# A minibinder for a TetR family regulator from Nocardioides

The binder covers a patch of helices and loops near the N-terminus of its target, a TetR family transcriptional regulator from Nocardioides. The patch presents alanines and tyrosines among polar and charged residues, including several lysines. All structures and outcomes here come from computation, and none from measurement.

Target sequence: MTPSDPIAAATPKGEATRRRIMEAAMTEFAQHGIAGARVDRIAAAASSNKAQLYAYFGSKDRLFDTVFRASLERIVEVVPISAEDLADWAVRLYDEYLAHPELIRLATWSRLERRPTGHLTEDRLDEAKLAAIASAQESGGIRALPGAEPFDVMAMVISMSMAWSPVSNVYAATAAEPARVHRQRRELLRESVRRVFSTDD

Starting binder, with 76 residues and four helices: GPTPDEKRELLRRVAEADEASDGGNDEADERLFQLIAEVARMAAANGGDPEQILIDLADQQPDPLDAFVDALIEQL

Predicted structure:
Amino acid sequence: MTPSDPIAAATPKGEATRRRIMEAAMTEFAQHGIAGARVDRIAAAASSNKAQLYAYFGSKDRLFDTVFRASLERIVEVVPISAEDLADWAVRLYDEYLAHPELIRLATWSRLERRPTGHLTEDRLDEAKLAAIASAQESGGIRALPGAEPFDVMAMVISMSMAWSPVSNVYAATAAEPARVHRQRRELLRESVRRVFSTDD
Amino acid sequence: GPTPDEKRELLRRVAEADEASDGGNDEADERLFQLIAEVARMAAANGGDPEQILIDLADQQPDPLDAFVDALIEQL
């Protein structure tokens, strides 16, 4: 834990208020985007006020950055990469996007409103994943493919996992679809990733 | 520090920005935030961290916004 950890700096009541604002903001931004989000709705939904929101988070833009970073950190924590089994990782990502679509909605809004090209974030959130992929490539745990840099492998697997995500440009799925349809998609996704990247025959 | 008239003018400007920000006006939201940040910087002029001053006041949970800004201005 670093000296800048917000949890270490805040009172328990203040920490609870910050968490309520973060949750309300995630919902608001995911639904309305950055430009469309309203600070007064966020504060009301959090049982807070605009003064507390500004004090803890600053501007709407800074609030979005804080919420988006927290969401990225959460998915790394709850869906850690399995570089030795990229197919499993892809299926777990598929499931997470359906259960909690807020992250990919935030990512989509950030792409459209803030970062139209290049890397979505400037942060080094991918370093551990890239190192794990590189290590698996060196050890023969990932199929050797011409020109396959660790970042490109990661991008391919994430993209395959998003084929039917709630923000897909082809078919945007919901968790409410029949279980058999989700099972069929998981099976296809798993097999496709295995055929491309697995050395198991 | 600021005179009583200057404090009243700050409160008036905050009230105007708050009213304008209701209903989803991004420019008014930004003006309100910048006013609150400016008053916090003034409160920190003799030492202290403006962001920590704002956090400490937020933990007291003043409601309404006028009370929050009054408390912040009283640190001037």

Each trial makes substitutions in the incumbent, the best binder so far, and is judged against it.

1. What happens when F33H and I36L are made together in helix 2? Result: The pair is predicted to improve binding and is carried forward. H33 keeps phenylalanine's packing against target Y54 and G58 and adds a hydrogen bond to the G58 backbone. Where I36 only grazes target Y54, L36 rests against target A51. Binder L32 and L65 also gain contact with target K50. Either substitution could account for the benefit.

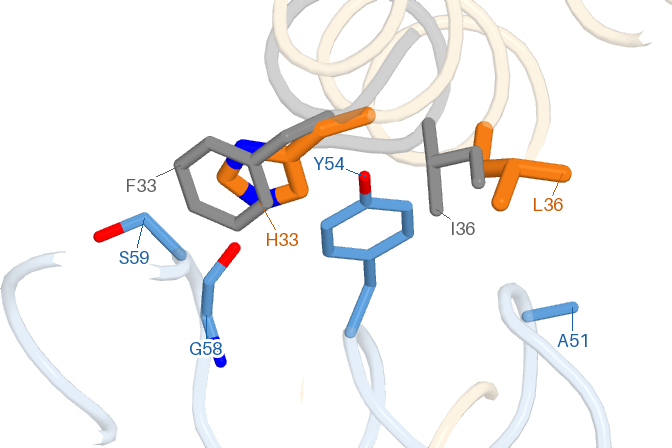
F33H and I36L, with old side chains in gray, new ones in orange, and target A51, Y54, G58 and S59 in blue. Here and below, any dashes link polar atoms that lie close in one sampled model; only those that persist from model to model count as bonds in the text.

2. How does the binder fare with D18E in helix 1 and L54F in helix 3? Result: It is predicted to bind far worse, so the incumbent stays. There, D18 forms a salt bridge with target K50, and L54 lies against target A55. The variant has no reliable modelled pose. Both new side chains are larger and may not fit, but their effects cannot be separated.

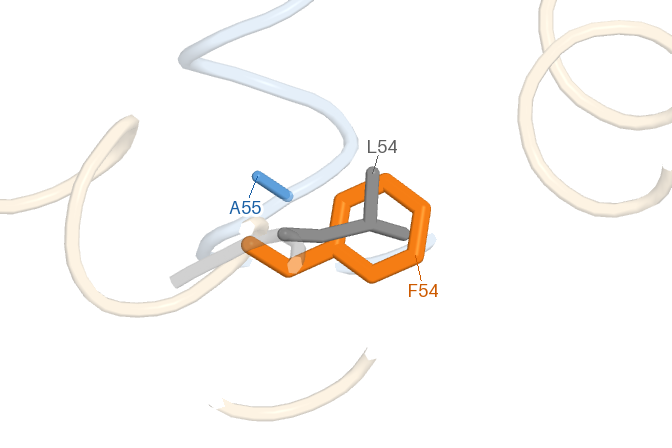
L54F beside target A55, with the variant laid onto the earlier design's pose.

3. What does H33R do in helix 2? Result: It is predicted to strengthen binding and joins the incumbent. R33 keeps the packing against target Y54, while exchanging histidine's contacts with target G58 for packing against target S59. The hydrogen bond to G58 therefore seems dispensable, and a long, flexible side chain may follow this loop better than a ring does.

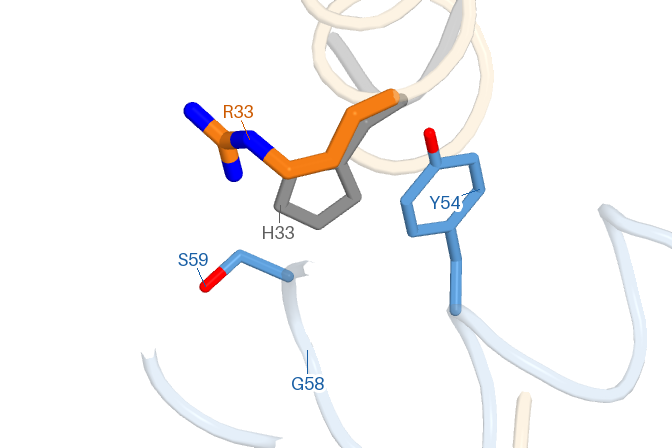
H33R with target Y54, G58 and S59.

4. What follows from L65K in helix 4? Result: This substitution is predicted to be strongly deleterious and is discarded. L65 nestles against target N49, K50 and A51, whereas K65 holds no lasting contact. The salt bridge from binder D26 to target K60 also disappears. Lysine probably sacrifices nonpolar packing while bringing a like charge near target K50.

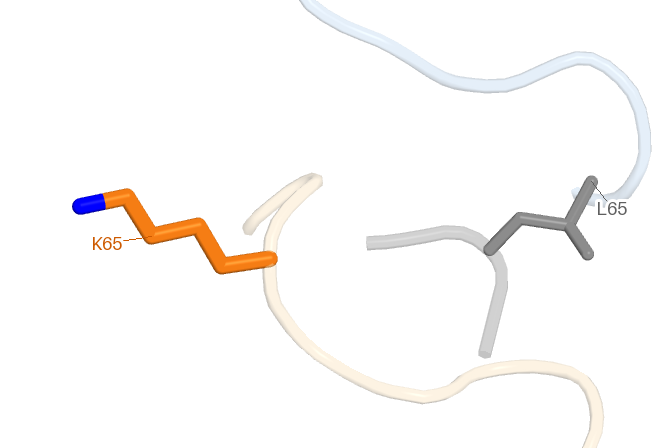
L65K, with the old binder laid onto the new pose and no target residue close enough to be drawn.

5. What about A37Y in helix 2? Result: It is expected to help, and Y37 is carried forward. Neither alanine nor tyrosine makes a steady contact with the target in this comparison, so the contacts do not explain the gain.

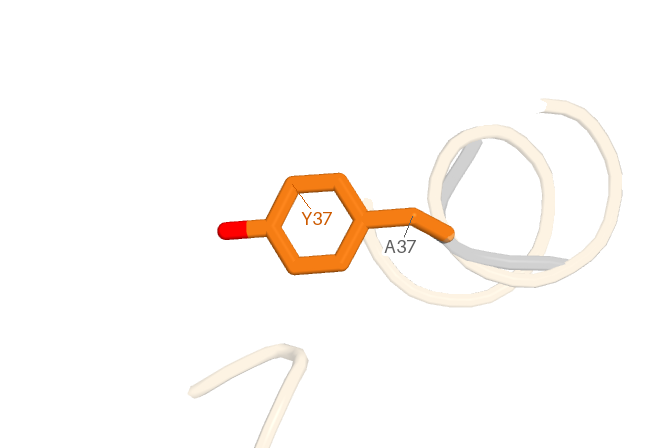
A37Y, with no target residue close enough to be drawn.

6. How do I55V in helix 3 and L65H in helix 4 act together? Result: They are predicted to impair binding, and neither is kept. V55 retains isoleucine's contact with target Y56 and adds target I7. H65 still meets target N49 but loses leucine's packing against K50 and A51, and binder Q61 lets go of target K13 and T17. Trial 4 makes the loss of leucine a plausible cause, though valine may contribute.

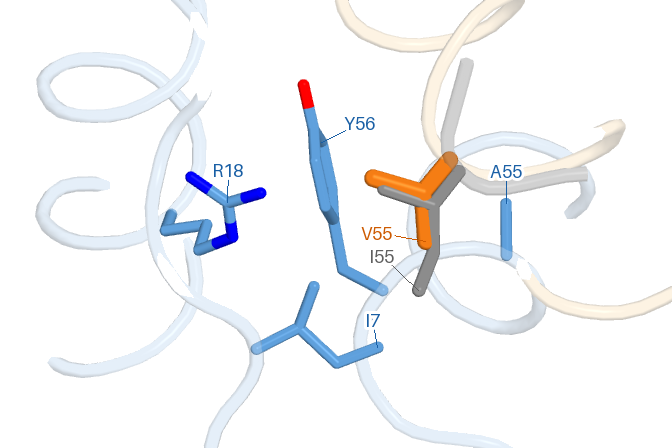
I55V with target I7, R18, A55 and Y56.

7. What comes of D18N in helix 1, D29A in helix 2 and P64S in a loop? Result: The combination is predicted to be beneficial, and all three enter the incumbent. N18 replaces the salt bridge to target K50 with a hydrogen bond and keeps its backbone hydrogen bond to that lysine. Binder positions 29 and 64 only brush the target, before and after. Removing two negative charges may ease repulsion in an acidic stretch of the binder, but no single substitution can take the credit.

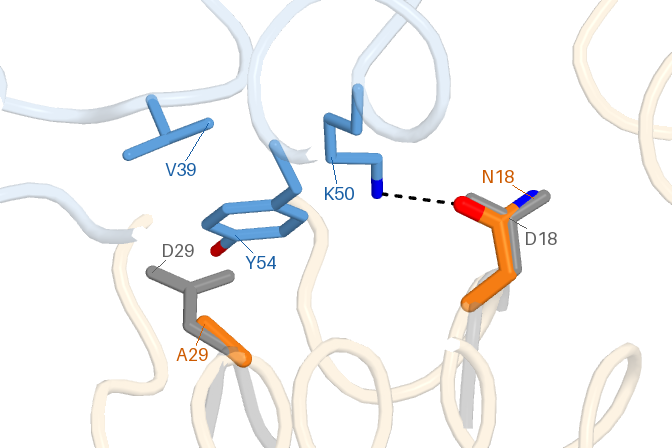
D18N and D29A with target V39, K50 and Y54.

8. What is the effect of Y37F, which removes a hydroxyl from helix 2? Result: It is predicted to be about neutral, and Y37 stays. In the present incumbent, Y37 donates a hydrogen bond to the backbone of target Y54. F37 cannot, and leans on target G58 instead. The new packing may offset the lost bond, or the bond may be worth little.

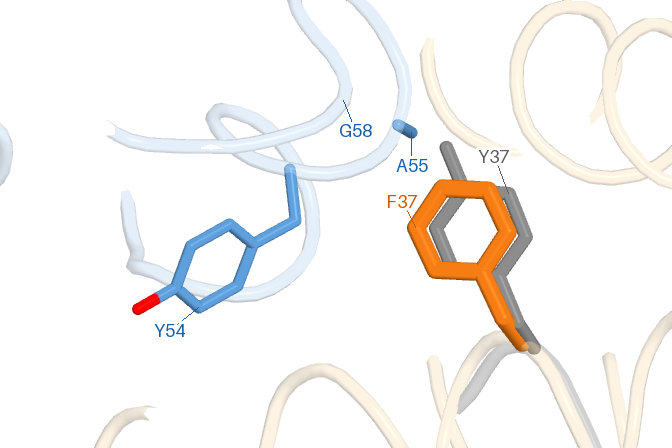
Y37F with target Y54, A55 and G58.

9. How does the design respond to R33Y in helix 2? Result: The substitution is predicted to weaken binding sharply, so R33 remains. Tyrosine keeps contact with target Y54 but shifts from target S59 to G58, as the earlier rings sit. Despite some gains elsewhere, binder L32 loses target K50, L65 loses target N49, and Y37 loses its hydrogen bond. The ring may unsettle the neighbouring contacts.

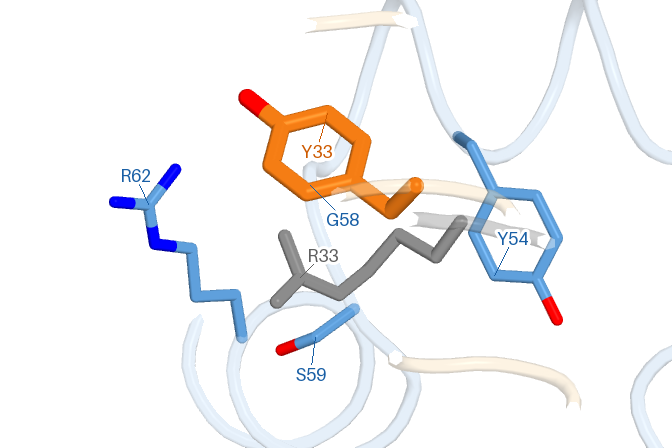
R33Y with target Y54, G58, S59 and R62.

10. What if E51T and L54K in helix 3 accompany L65Q in helix 4? Result: They are expected to hurt badly and are dropped. In the incumbent, E51 hardly reaches target R62, while L54 covers target A55 and L65 covers target N49, K50 and A51. The variant cannot be placed with confidence. Making two packing leucines polar is a likely cause, though the trial isolates neither.

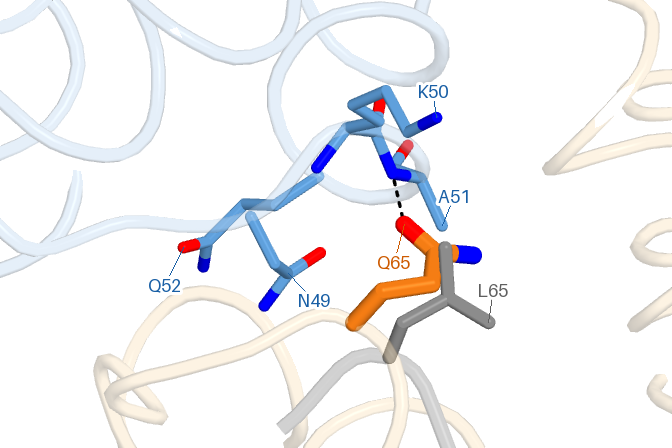
L65Q with target N49, K50, A51 and Q52.

11. What does S21D do in helix 1? Result: The variant is predicted to bind much worse, and S21 stays. Serine hydrogen-bonds to target K50; aspartate forms a salt bridge and a backbone hydrogen bond with it, plus a hydrogen bond to target Y54. However, binder D22 loses its own salt bridge to K50, and binder G23 and Y37 lose their bonds to target D40 and Y54, respectively. The added acid appears to compete with an existing network.

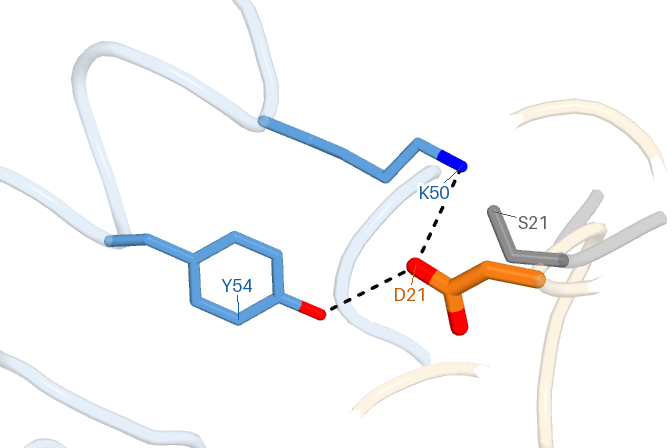
S21D with target K50 and Y54.

12. What happens with G23R in a loop, Y37W in helix 2 and A58V in helix 3? Result: Together they are predicted to impair binding severely, leaving the incumbent unchanged. There, the G23 backbone bonds to target D40, Y37 bonds to target Y54, and A58 both packs and makes backbone hydrogen bonds with target Q52 and Y56. No dependable pose emerges for the variant. All three substitutions add bulk, and any could crowd the interface.

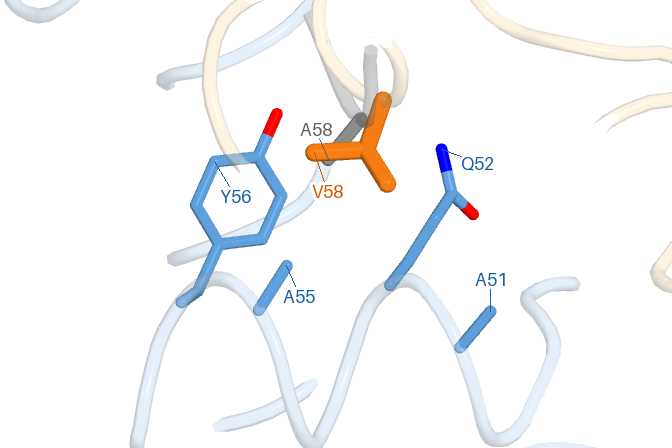
A58V with target A51, Q52, A55 and Y56.

13. How do S21A in helix 1, L32K in helix 2 and F68Q in helix 4 fare? Result: The set is predicted to be highly deleterious and is not kept. In the incumbent, S21 bonds to target K50, L32 lies against target K50 and Y54, and F68 covers target A51 and A55. The variant's placement is uncertain, but losing a hydroxyl and two hydrophobic side chains plausibly undermines these contacts.

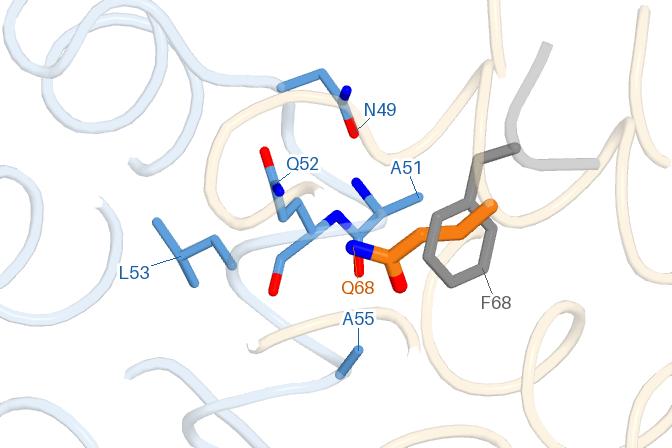
F68Q with target N49, A51, Q52, L53 and A55, the variant laid onto the earlier design's pose.

14. What about S21E in helix 1? Result: It is predicted to weaken binding greatly, so serine is retained. In place of serine's hydrogen bond, glutamate packs and forms a salt bridge with target K50, and it also bonds to target Y54. Other contacts appear too, but binder G23 loses target D40 and binder L65 loses target K50. Both acids at position 21 cost the G23 bond, which suggests that they displace the adjoining loop.

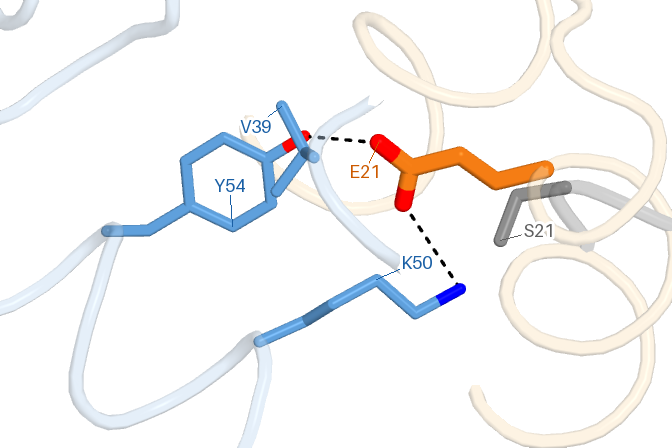
S21E with target V39, K50 and Y54.

15. What follows from L32M in helix 2? Result: It is expected to hurt, and L32 stays. Methionine keeps contact with target K50 but trades target Y54 for A51. Binder L65 loses target K50, although binder E51 gains a salt bridge to target R62. Leucine's branched shape may fit this spot better than an unbranched chain.

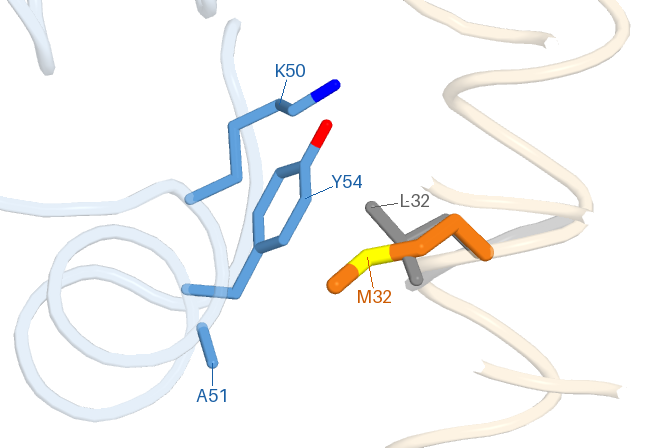
L32M with target K50, A51 and Y54.

The best design is the incumbent from trial 7, carrying D18N, D29A, F33R, I36L, A37Y and P64S relative to the start. It is predicted to bind far better than the starting binder, and its interface is modelled with confidence.

Final sequence: GPTPDEKRELLRRVAEANEASDGGNDEAAERLRQLLYEVARMAAANGGDPEQILIDLADQQPDSLDAFVDALIEQL

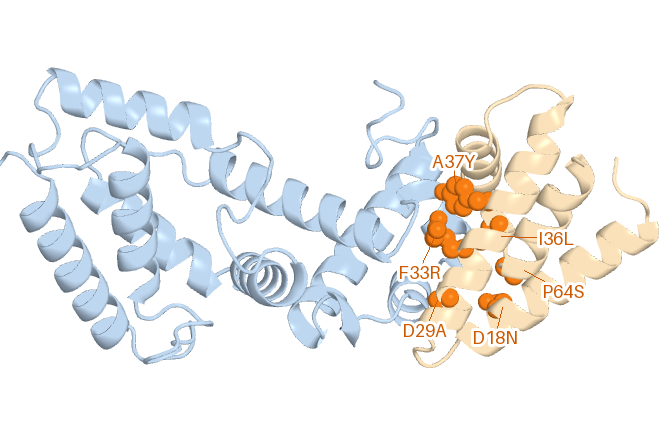
The final complex, with the target in pale blue, the binder in pale orange, and side chains that differ from the start as orange spheres.

What, then, does this target want? The predictions favor hydrophobic cover over target K50, A51, Y54 and A55, supplied by binder L32, L36, L54, L65 and F68. Single substitutions support leucine at 32 and 65, while evidence for the others comes from combinations. Arginine is favored at binder position 33, and either tyrosine or phenylalanine at 37.

Around the charged tip of target K50, the favored design places neutral hydrogen-bonding residues, binder N18 and S21, beside the D22 salt bridge. It keeps the small G23 and A58 where its backbone meets the target, along with the untested polar contacts of D26, D59 and Q61. The predictions argue against acids at 21, tyrosine at 33 and polar replacements for the packing leucines, and against adding contacts at the expense of the existing network.